The starting design is a 117-residue nanobody (VHH) modelled against a flowering-plant (Mesangiospermae) protein annotated as an alanyl-tRNA synthetase class IIc N-terminal domain-containing protein.

Target sequence: MKGIEKFKKTAQDVQGKIFRGQDAFILWDTYGFPLDLTQLMAEERGLAVDVEGFNIAMNEARERCHLSTA

Starting nanobody: QVQLQESGGGLVQAGGSLRLSCAASGSTSSINYMGWYRQAPGKQRELVAVIVDGEAIYADSVKGRFTISRDNAKNTVYLQMDSLRPEDTAVYYCNANLRSEIPLQYWGQGTQVTVSS

In silico complex, binder last:
Amino acid sequence: MKGIEKFKKTAQDVQGKIFRGQDAFILWDTYGFPLDLTQLMAEERGLAVDVEGFNIAMNEARERCHLSTA
Amino acid sequence: QVQLQESGGGLVQAGGSLRLSCAASGSTSSINYMGWYRQAPGKQRELVAVIVDGEAIYADSVKGRFTISRDNAKNTVYLQMDSLRPEDTAVYYCNANLRSEIPLQYWGQGTQVTVSS
């Protein structure tokens, strides 16, 4: 699945106006979309990205990486 | 391994036009998307335009004035900048994201665009 298709499906499924931070992290981690691209695409659809949730997911992924090297 | 080379920057009067080019070389078959960011003095780097999956996405500040296009045969992305304003003055950076198991971002060295009033 291409990243733009993943974004569109995720955006269609949003309940309310918040694009989940974990979903934005998946776009970054799996599809290479930086947060500001996801924010711009979400804003065009009237959605706000949960930046705090993105940062939490990013930090959890960093911790898993450090543990695998420790 | 992708290298990005920007060109087309320079000095132009307000209301004028410039066309930026970014040629990608190296392992270009993995490129997922390409785009342009800019950074004005004292400001954070901001997204200007991206072309991904055949779709062009623009920052609100440039919609209607800037057009991004891509020549896949040449692995080159273009930014046509029309109706330039002094606030468009910045270093413009080409950006590429590669399709891989580890997402990779590549950046060009930047090209200066200066718009005089």
């Amino acid at each position: 699945m291409k990243g733009i298709e993943k974004f569109k499906k995720t955006a269609q499924d949003v309940q309310g106006k918040i694009f989940r931070g974990q979903d934005a992290f998946i776009l970054w981690d799996t599809y290479g979309f930086p947060l500001d691209l996801t924010q711009l695409m979400a804003e065009e659809r009237g959605l706000a990205v949960d930046v705090e949730g993105f940062n939490i997911a990013m930090n959890e992924a960093r911790e898993r990486c450090h543990l695998s090297t420790a | 391994q992708v290298q990005l080379q920007e060109s087309g920057g320079g000095l132009v009067q307000a209301g004028g036009s410039l066309r930026l080019s970014c040629a990608a070389s190296g392992s270009t078959s993995s490129i997922n998307y390409m785009g342009w960011y800019r950074q004005a003095p004292g400001k954070q780097r901001e997204l200007v335009a991206v072309i991904v999956d055949g779709e062009a996405i623009y920052a609100d500040s440039v919609k209607g004035r800037f057009t991004i296009s891509r020549d896949n045969a040449k692995n080159t992305v273009y930014l046509q900048m029309d109706s330039l304003r002094p606030e468009d003055t910045a270093v413009y950076y080409c950006n590429a994201n590669l399709r891989s198991e580890i997402p990779l971002q590549y950046w060009g060295q930047g090209t200066q665009v200066t718009v005089s009033s």

Residues are numbered sequentially along each chain, not by an antibody scheme. None of these nanobodies has been made or assayed, and all structures and binding effects are computed.

The nanobody lies across several target helices and a connecting loop. Its Asn32 and Tyr33 (CDR1) and Asn97 and Gln105 (CDR3) hydrogen-bond to the target backbone at Tyr31 and Gly32, while its Pro103 rests on target Trp28. In CDR2, Val50, Val52 and Ile57 cover a hydrophobic patch formed by the target's Phe33, Leu37, Leu40 and Met41, with Asp53 and Glu55 near the target's N-terminus. From the framework, Leu47 adds packing, Tyr37 hydrogen-bonds to target Asp36, and Lys63 pairs with target Glu44. Each step mutates the working design, the best nanobody so far, and is judged against it.

## Step 1: D53N

For the nanobody carrying D53N, predicted association is strongly disfavored relative to the starting design. Asp53 in CDR2 lies against target Lys2 and Ile4, whereas the variant has no reliable pose. Asparagine is similar in size but neutral, which suggests that negative charge matters beside this lysine and the start of a helix.

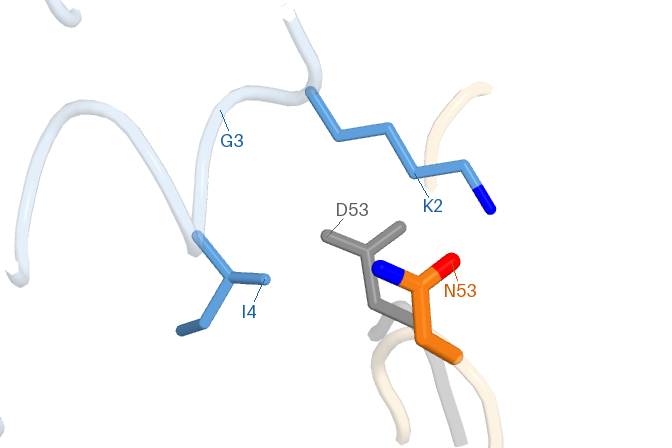
D53N overlaid on the earlier pose near target Lys2, Gly3 and Ile4, with the old side chain gray, the new one orange and target residues blue. Here and below, any dashes link polar atoms that lie close in one sampled model; some don't hold up in repeat predictions, and the text doesn't count them.

## Step 2: N32W

Grafting N32W onto the working design loosens its predicted grip. Asn32 in CDR1 hydrogen-bonds to the backbone of target Tyr31, and with tryptophan the complex cannot be placed with confidence. The bulky indole may be unable to reproduce the small amide's bond.

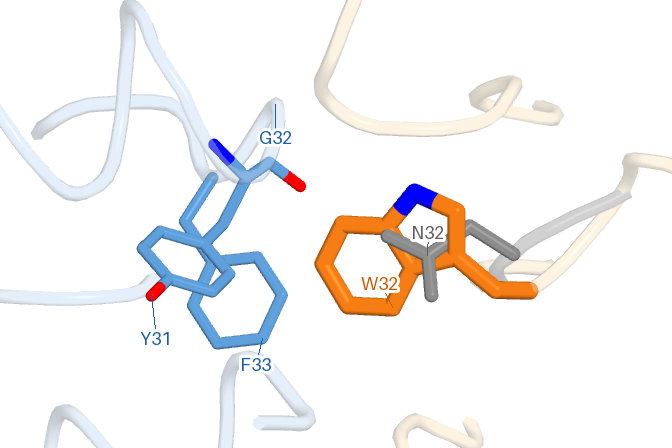
N32W overlaid on the earlier pose, with target Tyr31, Gly32 and Phe33.

## Step 3: V50K

The CDR2 mutation V50K weakens predicted binding. Val50 sits against target Leu37, while the lysine variant's binding mode is uncertain. A long, charged side chain is probably hard to bury against this hydrophobic patch.

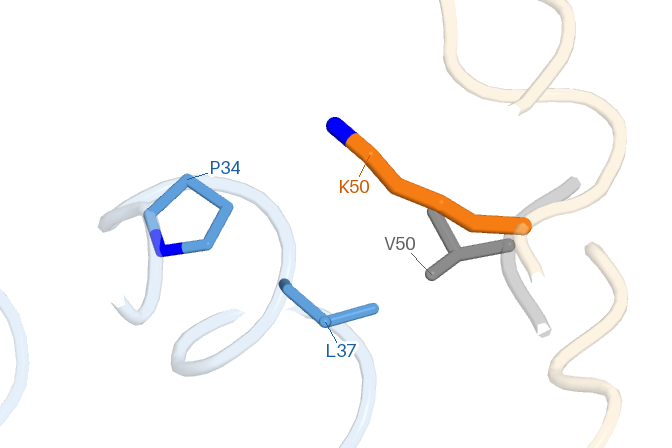
V50K beside target Pro34 and Leu37.

## Step 4: V52P

With V52P, computed association is heavily disfavored. Val52 in CDR2 contacts target Phe33, but no dependable pose emerges with proline. Proline restricts the backbone and removes an amide hydrogen, so it may distort the segment that also carries the nanobody's Asp53 and Glu55.

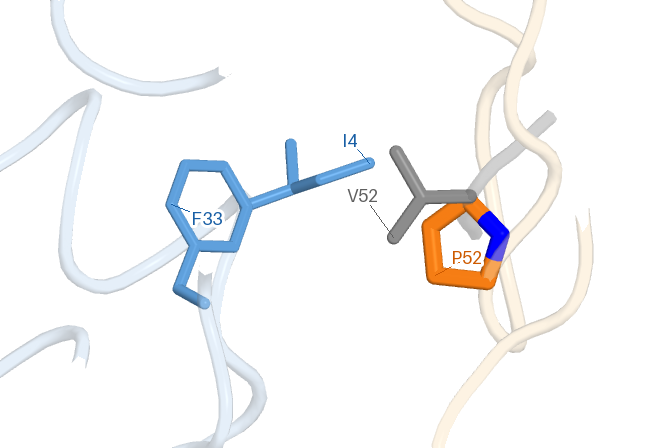
V52P beside target Ile4 and Phe33.

## Step 5: Y33F

Introducing Y33F improves the modelled grip on the target. The nanobody's Tyr33, in CDR1, hydrogen-bonds to the backbone of target Gly32 and leans on target Phe33. Phenylalanine gives up the bond, keeps the ring contact and also reaches target Leu37. This pocket appears to prefer a wholly nonpolar side chain, even at the cost of a hydrogen bond. Y33F enters the working design.

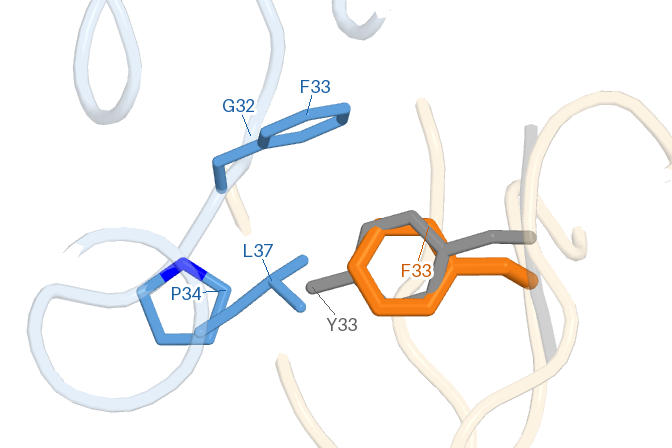
Y33F among target Gly32, Phe33, Pro34 and Leu37.

## Step 6: V52I

V52I in CDR2 is predicted to weaken binding. In the working design, Val52 touches target Ile4 and Phe33, and isoleucine extends this to target Leu37. However, the nanobody's Asp53 loses both its packing and the backbone hydrogen bond it now makes with target Ile4. The extra methyl group may push this neighbor out of position.

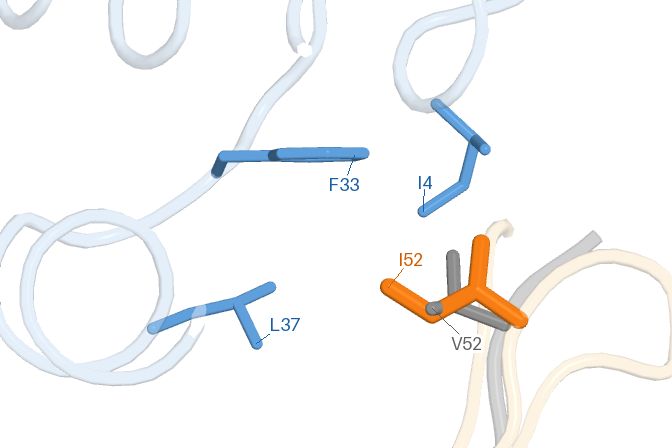
V52I with target Ile4, Phe33 and Leu37.

## Step 7: V52L

For the V52L variant, predicted association falls far below that of the working design. Leucine touches target Ile4 and Phe33 just as valine does, so the contacts do not explain the loss. Together, the substitutions at this position suggest a close fit to valine's size and β-branched shape.

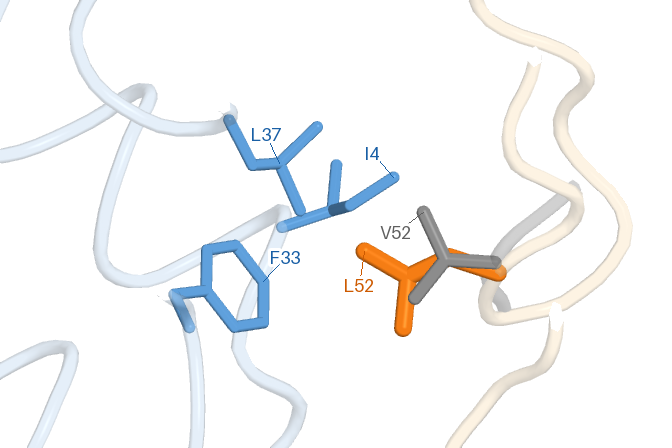
V52L with target Ile4, Phe33 and Leu37.

## Step 8: E55D

Placing E55D in CDR2 loosens the computed grip. Aspartate keeps glutamate's salt bridge with target Lys8, but the nanobody's Asp53 loses its hydrogen bond to the target Ile4 backbone. The shorter side chain may reach the lysine only by shifting the loop.

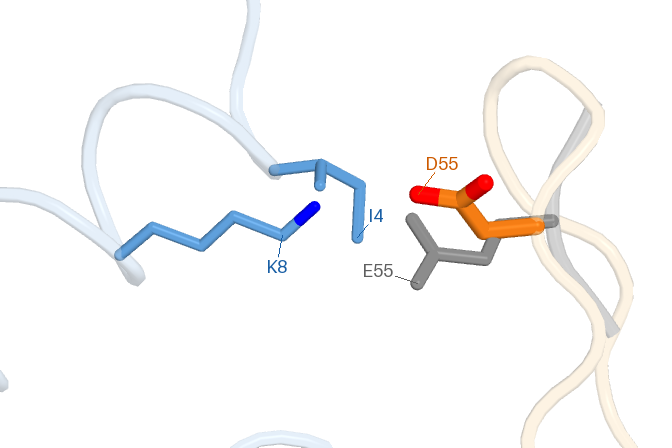
E55D near target Ile4 and Lys8.

## Step 9: D53E

D53E in CDR2 strengthens predicted binding. Asp53 lies against target Lys2 and Ile4 and bonds to the backbone of Ile4. Glutamate retains these interactions and adds packing and a backbone hydrogen bond at target Gly3. Its extra methylene probably brings the carboxylate closer to the free amide groups that begin the helix, a natural site for negative charge. D53E joins Y33F in the working design.

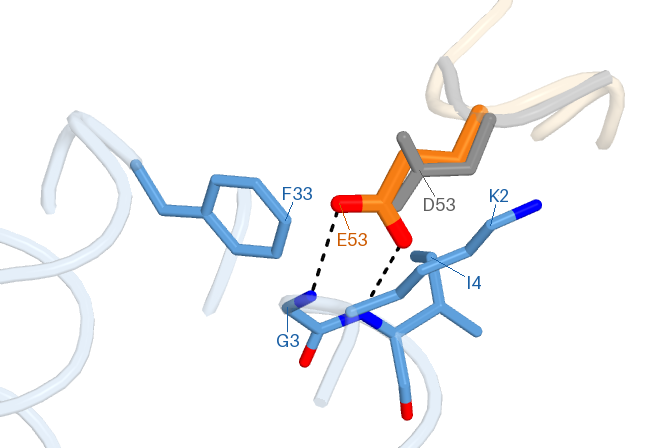
D53E with target Lys2, Gly3, Ile4 and Phe33.

## Step 10: P103H

For the nanobody carrying P103H, modelled association is favored over the working design. Pro103 in CDR3 rests on target Trp28 and Gly32. Histidine stays on Trp28 and exchanges Gly32 for target Asp29, hydrogen-bonding to both its backbone and its side chain. A ring that can pack and donate hydrogen bonds seems to suit this aromatic and acidic surface.

Elsewhere, the nanobody's Val50 and Ile57 gain contact with target Leu37, its Phe33 shifts from that leucine toward target Gly32, and its Asn97 loses the bond to that glycine. P103H is carried forward.

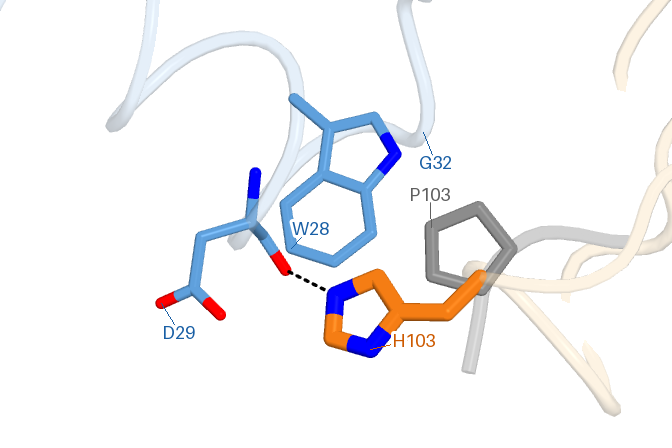
P103H beside target Trp28, Asp29 and Gly32.

## Step 11: I57V

Grafting I57V onto the working design leaves its predicted grip essentially unchanged. The smaller CDR2 side chain still covers target Leu37, Leu40 and Met41, and the nanobody's Lys63 gains packing against target Glu44. Isoleucine's additional methyl group appears dispensable, but with no clear gain, Ile57 stays.

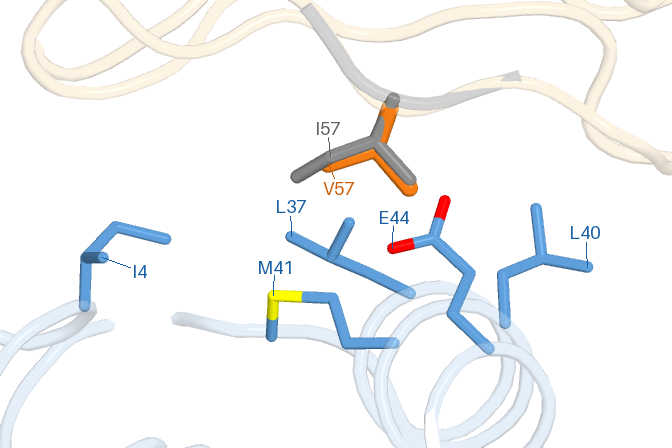
I57V with target Ile4, Leu37, Leu40, Met41 and Glu44.

## Step 12: N32S

The CDR1 mutation N32S weakens computed binding. Asparagine's bond to the backbone of target Tyr31 disappears, and serine makes no lasting contact. The nanobody's Val50 also leaves target Leu37, and its His103 trades the target Asp29 side chain for the Trp28 backbone. Serine is probably too short and tryptophan too large to stand in for asparagine.

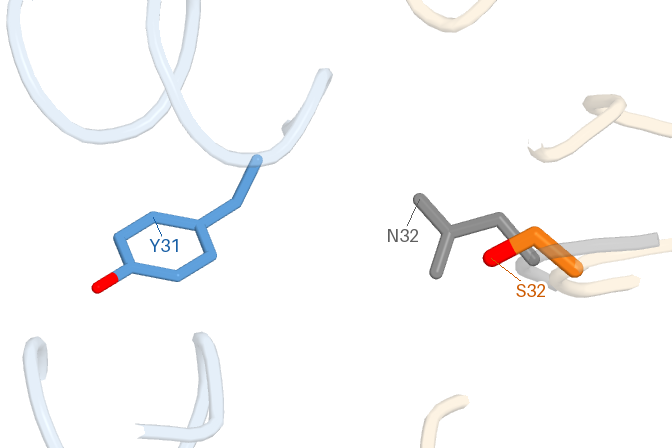
N32S beside target Tyr31.

## Step 13: F33L

With F33L, predicted association is on par with the working design. The nanobody's Phe33 sits against target Gly32, Phe33 and Pro34, whereas leucine only grazes Gly32, Pro34 and Leu37. Elsewhere, the nanobody's Asn97 regains its bond to target Gly32 and its Glu55 touches target Ile4, while its His103 releases the target Asp29 side chain. These shifts may offset one another, and an aromatic ring does not seem essential. Phenylalanine is retained.

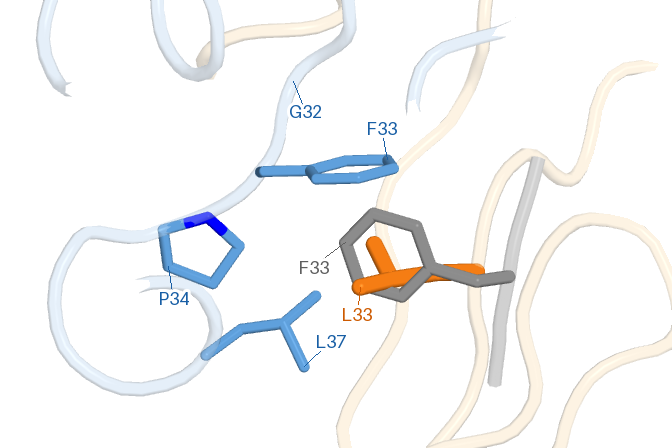
F33L among target Gly32, Phe33, Pro34 and Leu37.

## Step 14: H103V

Introducing H103V loosens the predicted grip. Valine touches target Trp28 and Gly32, as proline did, and makes none of histidine's hydrogen bonds to target Asp29. The nanobody's Ile102 also loses contact with target Tyr31 and Gly32, and other contacts partly revert to their arrangement before step 10. Nonpolar packing alone appears to serve this CDR3 position less well.

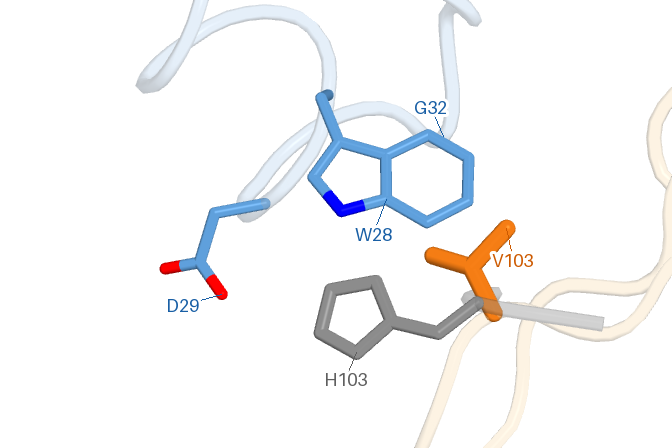
H103V beside target Trp28, Asp29 and Gly32.

## Step 15: F33Y

The CDR1 reversion F33Y is predicted to weaken binding. Tyrosine keeps contact with target Pro34, loses target Gly32 and Phe33, and does not recover its original hydrogen bond. The nanobody's His103 again lets go of the target Asp29 side chain, although this also happens with F33L at no clear net cost. As in step 5, the hydroxyl is the likelier liability.

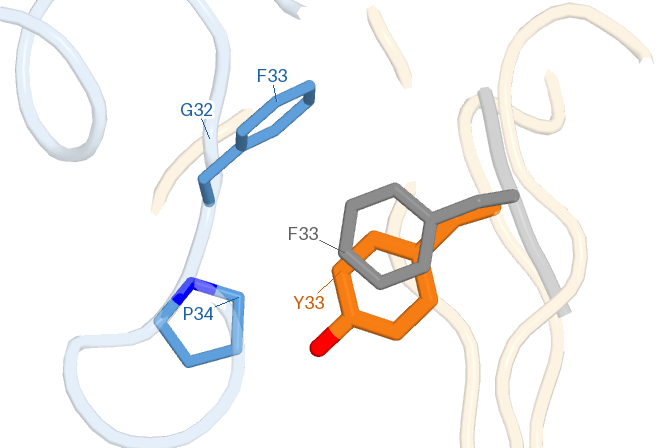
F33Y with target Gly32, Phe33 and Pro34.

## Step 16: I57L

For the I57L variant, computed association roughly matches the working design. Leucine in this CDR2 position keeps target Met41 but leaves Leu37 and Leu40. The nanobody's Val50 loses target Leu37 and its His103 loses the target Asp29 side-chain bond, while its Glu55 gains contact with target Ile4. The contacts do not explain why these losses cost so little. Ile57 is kept.

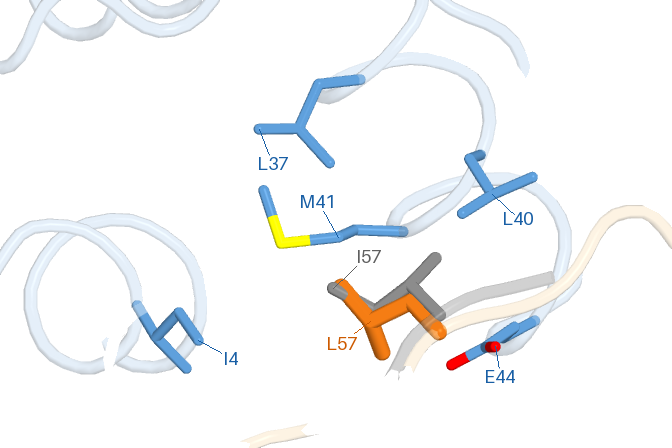
I57L with target Ile4, Leu37, Leu40, Met41 and Glu44.

## Step 17: E55W

Placing E55W in CDR2 leaves the modelled grip about the same. The salt bridge with target Lys8 gives way to indole packing against that lysine and target Ile4, which plausibly compensates. Since aspartate keeps the charge yet fares worse, reach may matter more than charge here. Glu55 remains.

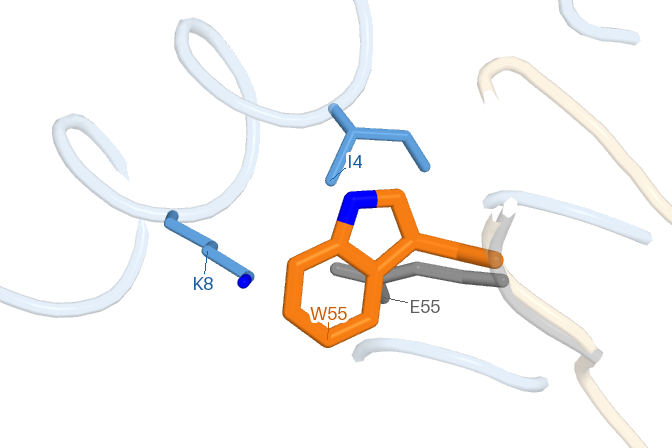
E55W near target Ile4 and Lys8.

## The resulting design

The best design overall is Y33F+D53E+P103H, reached at step 10. It has a confidently modelled interface and is predicted to bind far better than the starting nanobody.

Final nanobody: QVQLQESGGGLVQAGGSLRLSCAASGSTSSINFMGWYRQAPGKQRELVAVIVEGEAIYADSVKGRFTISRDNAKNTVYLQMDSLRPEDTAVYYCNANLRSEIHLQYWGQGTQVTVSS

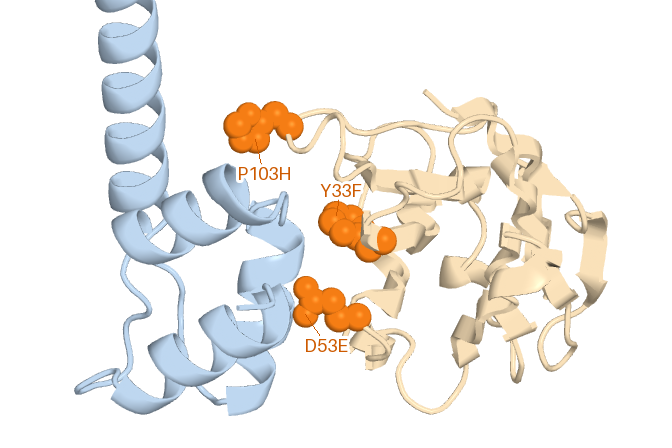
The final complex, with the target pale blue, the nanobody pale orange and the side chains that differ from the start as orange spheres.

The predictions favor a hydrophobic center bordered by well-placed polar groups. Against the target's surface from Gly32 to Leu37, nanobody position 33 does best with a nonpolar phenylalanine or leucine. Valine is preferred at positions 50 and 52 over the alternatives tried, while position 57 accepts isoleucine, valine or leucine beside target Met41.

At the border, the predictions favor glutamate at nanobody position 53 for the target backbone at Gly3 and Ile4, histidine at 103 for target Trp28 and Asp29, and asparagine at 32 for the target Tyr31 backbone. Position 55 takes either glutamate or tryptophan against target Lys8. The framework's Tyr37, Leu47 and Lys63 keep their contacts but are never varied, so their contributions are unknown, as is the cost of the nanobody's Asp60 lying near the like-charged target Glu43.

The changes to avoid in the nanobody, according to these predictions, are a hydroxyl on the ring at 33, lysine at 50, proline or a larger aliphatic side chain at 52, loss of charge at 53, a shorter acid at 55, serine or tryptophan at 32, and a small nonpolar residue at 103.